# Fitting a minibinder to a DUF4258 protein

A phenylalanine in a loop is the landmark of this site on the target, a DUF4258 domain-containing protein from Clostridiaceae. Side chains from two helices of a 75-residue minibinder gather around its ring.

Target sequence: MNADINIRVTDHAIARYKERIDDSLSDEEIKKELLGIYKSGKKTKLRECVFEKNATEYIFENKNAAILVIIKYAIKGKKRKYYGGVIVTCLGDSTTRKWYKEQANKTYARAGYIL

Starting binder sequence: MNMTEAEFQRKADEFNQALARAVKGGNTRKAMRLIRNWKRFVKKVKITKALKPILDFADDAIAQALEVIKFRAEQ

Co-folded model of the target and the binder:
């Protein structure tokens, strides 16, 4: 069971789902599917977000699709408190997901974005 | 314009890296300029099947950048 926090679904993620998975569904049906992947999908940490401090990029996936989610956190004592997130895009099936992970590592590791 | 996969990948990496630096550094004005310039450049390029995944990655990066900027505006 994945974290019970406010998760927004972007128009971009809906458009990518239509493009990469299934264009026959309504926007509301796709939104429910994307939220379902977040709620019940297999969670994999990808990296600390290259665009924001105190945010982590995760991939959530089920048998149909994978999504990229940015989850923000605050440091509270010795622990992270996760408080908000956004489904940024739909990565497609497992082949597209693998390519995305390889490309992201290649693009950002060379630039030293850990700083 | 016809562009090799390697050349387009290099341009996209430069854009993605510059965008990430600008956004993480809080320079929203530069981030928006980078996005506009990237979109103008892409309009000149014939997007083949080989180039499409590279463009898609950049579009996903733009979506991430815009959501981070939105998060900050909500703070």
């Amino acid at each position: 069971m994945n974290a019970d926090i406010n998760i927004r679904v972007t128009d971009h993620a809906i458009a990518r789902y239509k493009e990469r998975i299934d264009d026959s569904l309504s926007d509301e049906e796709i939104k429910k599917e994307l939220l379902g992947i977040y709620k019940s999908g297999k969670k994999t940490k990808l990296r600390e977000c290259v665009f924001e401090k105190n945010a982590t990029e995760y991939i959530f996936e089920n048998k149909n699709a994978a999504i990229l989610v940015i989850i923000k956190y605050a440091i509270k004592g010795k622990k992270r408190k996760y408080y908000g997130g956004v489904i940024v895009t739909c990565l497609g099936d497992s082949t597209t997901r693998k390519w995305y992970k390889e490309q992201a590592n290649k693009t950002y590791a060379r630039a030293g974005y850990i700083l | 314009m016809n562009m090799t996969e390697a050349e387009f990948q290099r341009k996209a990496d430069e854009f993605n890296q510059a965008l990430a630096r600008a956004v993480k550094g809080g320079n929203t004005r530069k981030a928006m300029r980078l996005i506009r310039n990237w979109k103008r450049f892409v309009k000149k390029v014939k997007i083949t099947k080989a180039l499409k995944p590279i463009l898609d990655f950049a579009d996903d990066a733009i979506a991430q950048a815009l959501e981070v900027i939105k998060f900050r505006a909500e703070q």

That residue is target F51. Binder helices 1 and 3 also meet a helical stretch of the target from W99 to Y108, and helix 3 reaches strand residues and the basic pair R16 and R20. All structures are modelled, and each change's effect on binding is judged by computation, not experiment. Every round mutates the baseline, the best binder so far.

## Round 1: F57V and Q64E

This pair in helix 3 scores below the starting design. Binder F57 spreads across target W99, Y100, Q103, A104, T107 and Y108, whereas valine reaches only Q103 and A104. Glutamate at 64 loses glutamine's hydrogen bond to target Y100 and sits near the like charge of target E57. Either mutation could be responsible.

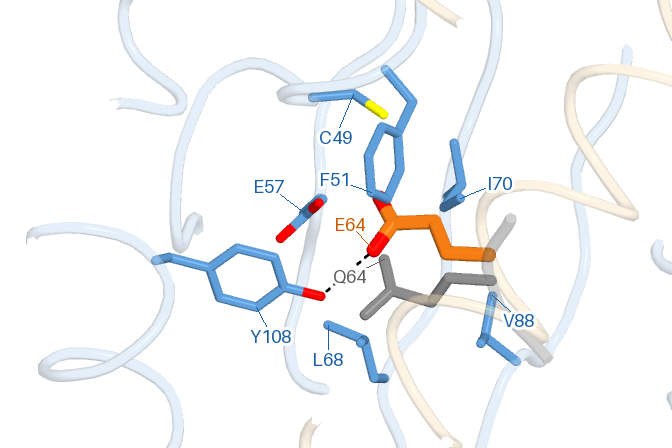
Q64E beside target F51, E57 and I70, with the old side chain gray, the new one orange and target residues blue. Only one of the repeated predictions is pictured each time, with dashes for its possible hydrogen bonds; the discussion ignores those that don't recur across predictions.

## Round 2: L19F and Q64N

Predicted affinity falls. In helix 1, phenylalanine at 19 touches target L115 where leucine touches F51. Asparagine at 64 hydrogen-bonds to target E57 instead of Y100 and no longer reaches F51 or V88. The binder shifts position, perhaps because both helices loosen their hold on target F51.

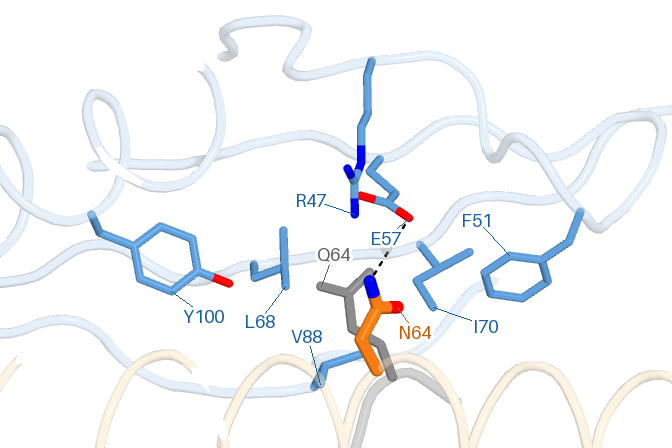
Q64N with target F51, E57, L68, I70 and Y100.

## Round 3: F71M

F71M comes out ahead in the prediction and joins the baseline. Late in helix 3, methionine keeps the ring's contacts with target K72 and V86 but not G85, while binder D59 loses a salt bridge to target R16. A flexible chain may fit more easily here, though the contacts alone do not explain the gain.

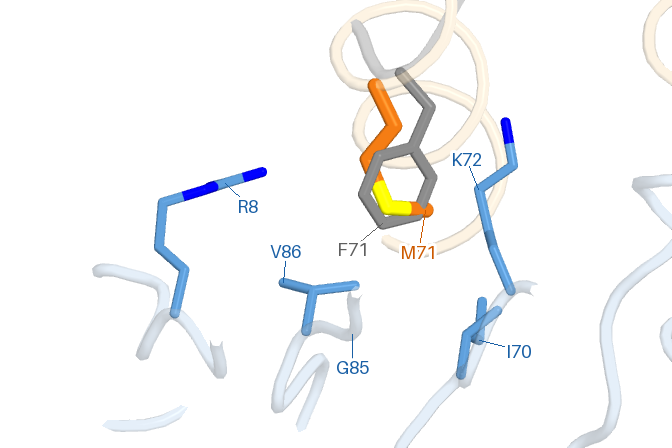
F71M with target K72, G85 and V86.

## Round 4: D56L and M71Q

The double mutant is inferior by the score. In helix 3, D56 has a salt bridge and a backbone hydrogen bond to target R16; leucine loses both and only grazes target R20. Glutamine at 71 trades packing against target K72 and V86 for a hydrogen bond to K72. Both exchanges plausibly cost more than they return.

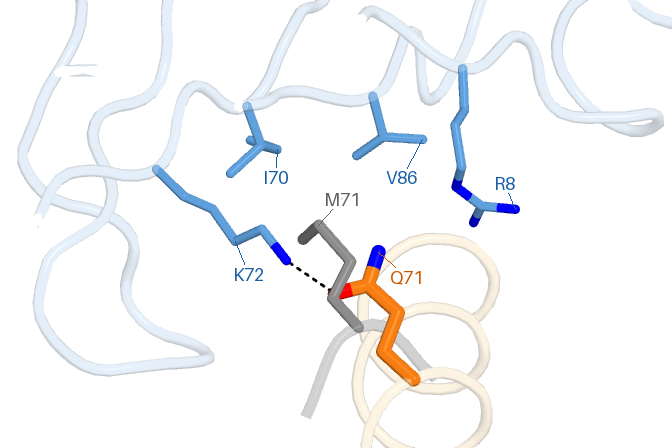
M71Q with target R8, K72 and V86.

## Round 5: L19F and Q64H

These mutations are expected to reduce affinity sharply. Position 19 leaves target F51 and finds no lasting partner. Histidine at 64 also leaves F51, hydrogen-bonding to target E57 and touching I114 and L115. The binder shifts again, which casts suspicion on L19F, although it is never tested alone.

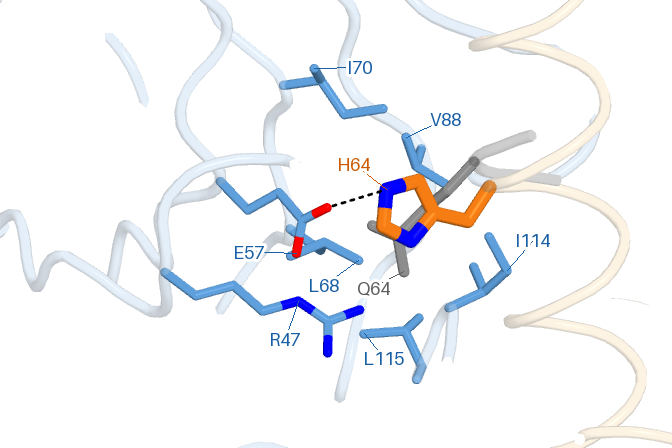
Q64H with target E57, I70, I114 and L115.

## Round 6: D13Y and D60W

The variant scores far below the baseline. In helix 1, D13 hydrogen-bonds to target T107; in helix 3, D60 hydrogen-bonds to target H12 and T89 and pairs with R16 and R20. Bulky aromatics cannot form those salt bridges, a possible cause, but the mutant complex is too uncertain for its contacts to be read.

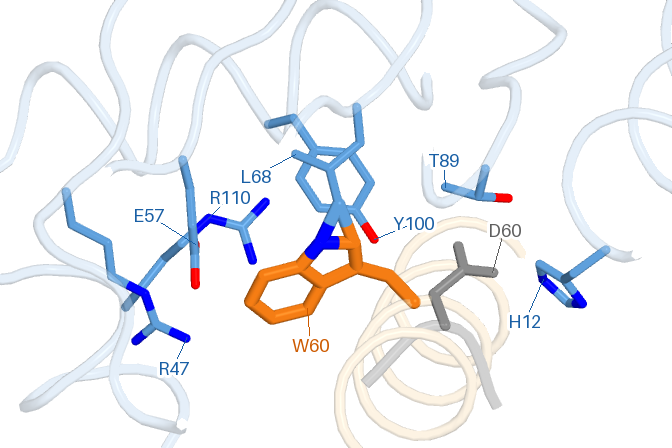
D60W with target H12, T89 and Y100.

## Round 7: K24R and Q64S

Predicted affinity rises, and both mutations are carried forward. In helix 1, lysine at 24 touches target F51 and hydrogen-bonds to the L115 backbone. Arginine bonds instead to the backbone of target C49 and lies along F51, E52 and K53. Serine at 64 keeps only the F51 contact. Arginine's broader hold on the loop may help, as may reduced crowding at 64, but their shares cannot be separated.

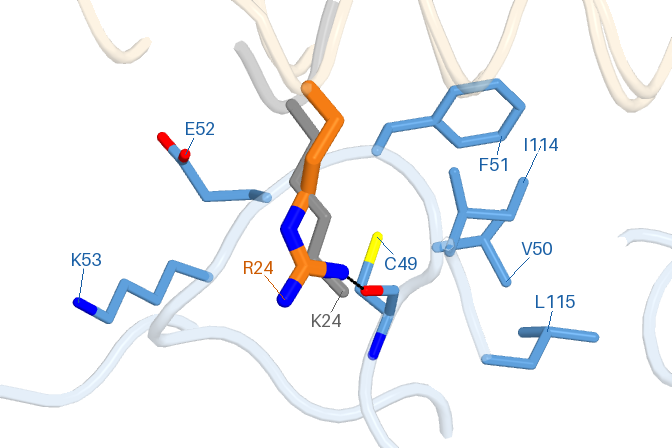
K24R with target C49, F51, E52, K53 and L115.

## Round 8: A20L and R24D

This helix 1 pair comes out far behind in the prediction. Leucine at 20 keeps alanine's contacts with target V50 and F51 and adds Y108 and Y113. Aspartate at 24 abandons the F51 loop for target Y113, and binder D13, N16 and Q17 lose interactions with target T107. The added packing apparently cannot offset these losses.

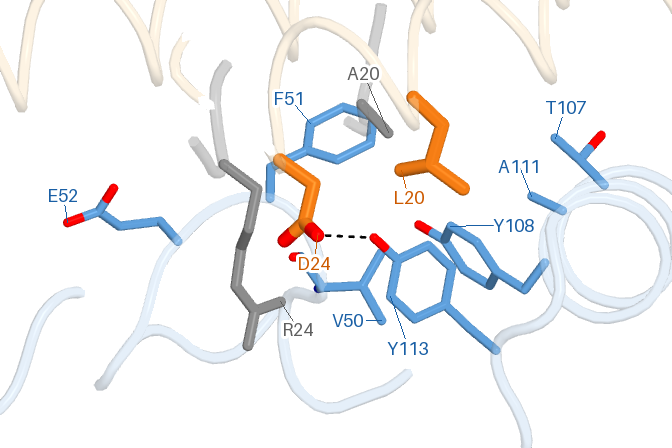
A20L and R24D with target V50, F51, Y108 and Y113.

## Round 9: S64Y and V68K

Predicted affinity falls steeply. Tyrosine at 64 contacts target E57 and I70 in place of F51. A turn further along helix 3, lysine keeps valine's contacts with target F51 and E52 and adds a salt bridge to E57. Binder A65 slips off target F51 and binder M71 off target V86, suggesting that the larger side chains unseat the helix.

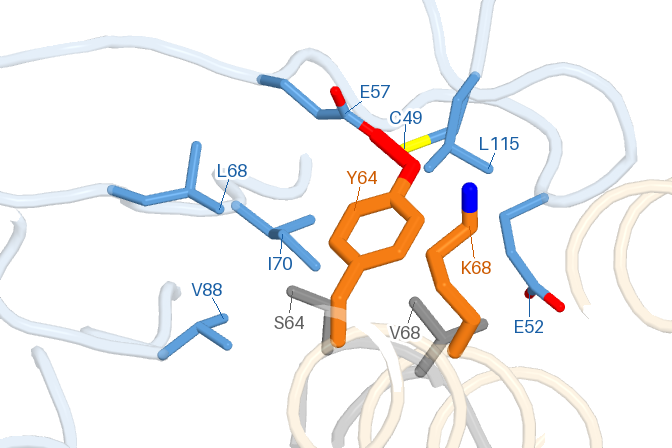
S64Y and V68K with target E52, E57 and I70.

## Round 10: L55H and D60E

The pair is superior by the score and enters the baseline. Glutamate at 60 retains the hydrogen bonds to target H12 and T89 and the salt bridge to R20, giving up R16 but packing against Y100. Binder Q9 gains a hydrogen bond to target Q103. Neither residue at 55, also in helix 3, holds a target contact, so glutamate's longer reach is a tempting explanation, but an indirect effect of histidine remains possible.

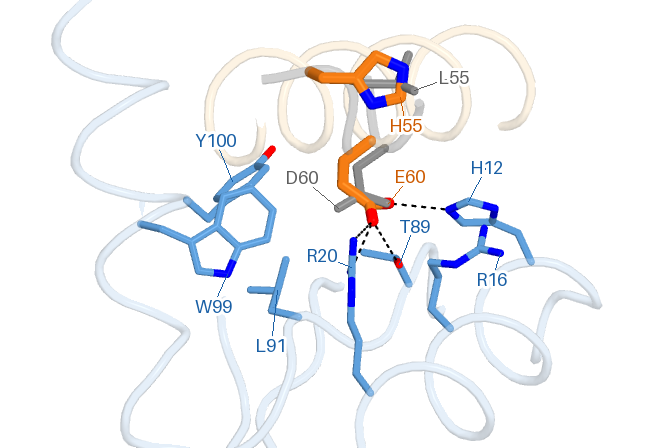
D60E and L55H with target H12, R20, T89 and Y100.

## Round 11: R24G and E60L

Together these are expected to reduce affinity. Glycine merely brushes target F51, forfeiting arginine's hold on the loop. Leucine at 60 rests against target L68, T89 and Y100 but cannot supply glutamate's hydrogen bonds or salt bridge. Lost polar interactions at either position could account for the decline.

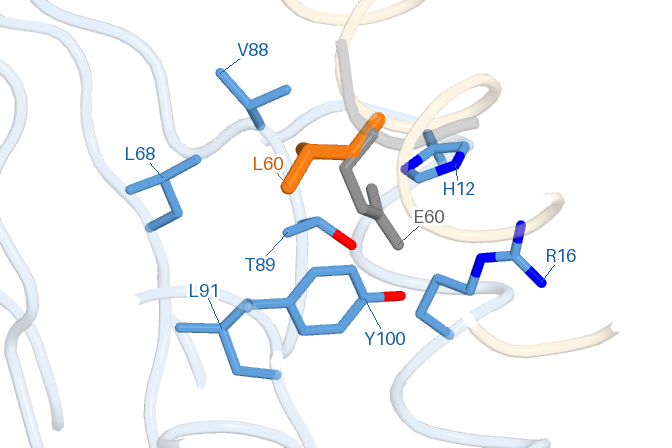
E60L with target H12, L68, T89 and Y100.

## Round 12: V23I and A65Q

This variant scores below the baseline. Isoleucine at 23 in helix 1 touches target F51 just as valine does, while glutamine at 65 in helix 3 loses alanine's contact with the ring. The space around F51 may be too tight for one or both larger residues.

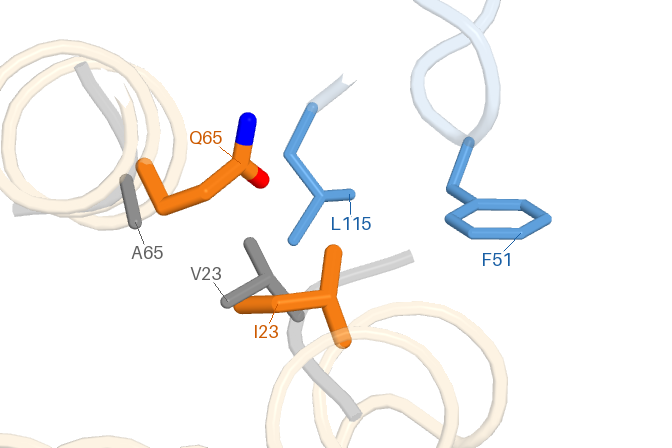
A65Q and V23I with target F51 and L115.

## Round 13: S64M

On its own, S64M comes out behind in the prediction. Methionine keeps serine's contact with target F51 and adds E57, L68 and I70, while binder R24 loses target L115. More contact is not necessarily better: a long nonpolar chain may crowd this spot or shield the target's charged E57 from water.

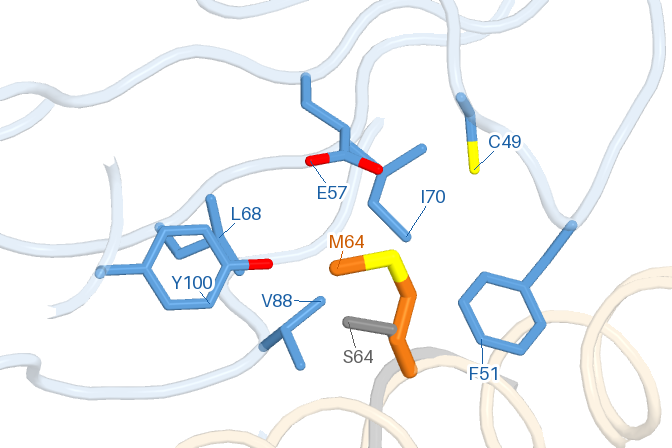
S64M with target F51, E57, L68 and I70.

## Round 14: R24H and E67M

The result is greatly inferior by the score. Histidine at 24 bonds to the backbone of target V50 and touches K53, but misses arginine's other partners, C49, F51, E52 and L115. In helix 3, methionine at 67 preserves packing with target T10 and V86 yet loses the salt bridge to R8. Either loss could matter.

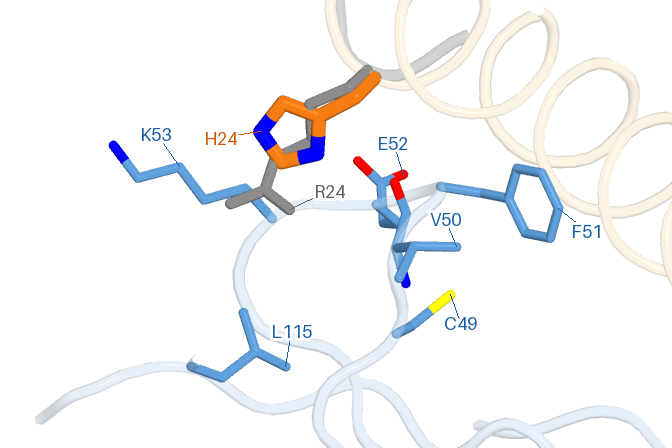
R24H with target C49, V50, F51 and K53.

## Round 15: Q17W

Predicted affinity is essentially unchanged, and the baseline keeps glutamine. Tryptophan at this helix 1 position preserves the hydrogen bond to the backbone of target T107 and adds contacts with Y108, Y113 and I114. There seems to be room for a large ring, but little reward.

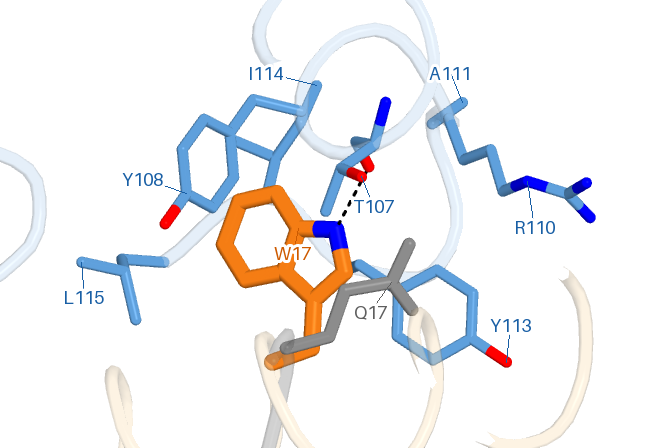
Q17W with target T107, Y108, Y113 and I114.

## Round 16: L19I and F57I

The two isoleucines score far below the baseline. Position 19 loses its contact with target F51. Position 57 gains target W99 but loses A104 and Y108, and binder D13 and N16 let go of target T107. A side chain branched near the backbone may be a poor substitute for leucine's shape, phenylalanine's flat face, or both.

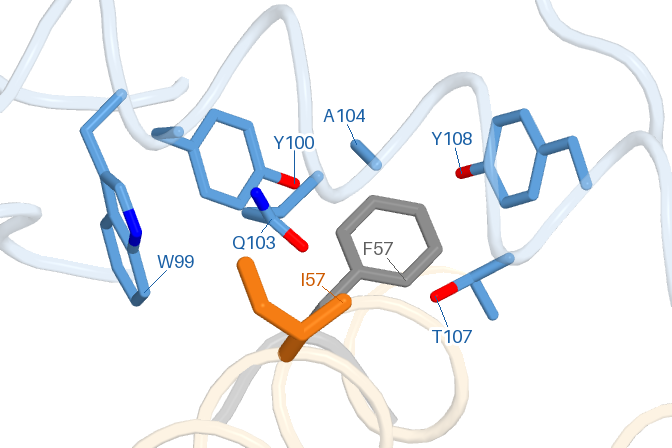
F57I with target W99, Y100, A104, T107 and Y108.

## The design with K24R, L55H, D60E, Q64S and F71M

The best design is the one from round 10, which carries these five mutations and scores far above the start, with a confidently predicted interface.

Final binder sequence: MNMTEAEFQRKADEFNQALARAVRGGNTRKAMRLIRNWKRFVKKVKITKALKPIHDFADEAIASALEVIKMRAEQ

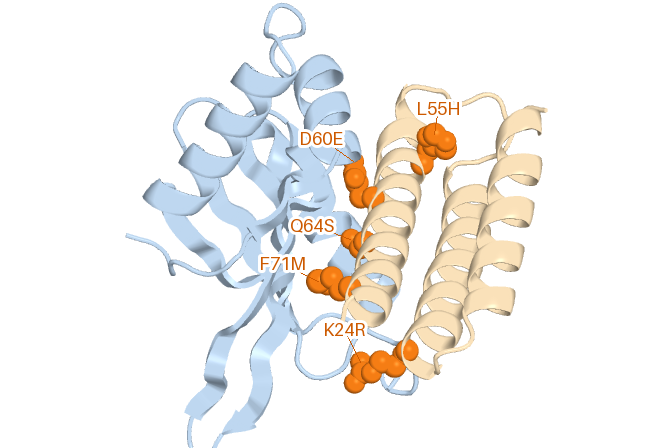
The final complex, with the target pale blue, the binder pale orange and side chains that differ from the start as orange spheres.

## What this target wants from a binder

The predictions favor a close collar around target F51, made of binder L19, A20, V23, S64, A65 and V68, with R24 stretched along the loop and bonded to its backbone. Apart from that arginine, small or medium side chains are preferred, mostly nonpolar. Serine outscores methionine at 64 in a direct comparison.

Along helix 3, the predictions favor a broad aromatic at 57 against the target's Y100 to Y108 stretch, glutamate at 60 for target H12, R20 and T89, and an acid at 67 for target R8. Methionine at 71 suits target K72 and V86 better than phenylalanine does. The best design also keeps binder D56 paired with target R20, and binder D13 and Q17 bonded to target T107.

The predictions argue against adding bulk around target F51, replacing binder L19 or F57, shortening binder R24, or removing the acids that face the target's arginines. Most of these warnings rest on paired mutations, so they apply more firmly to the combinations than to any single residue.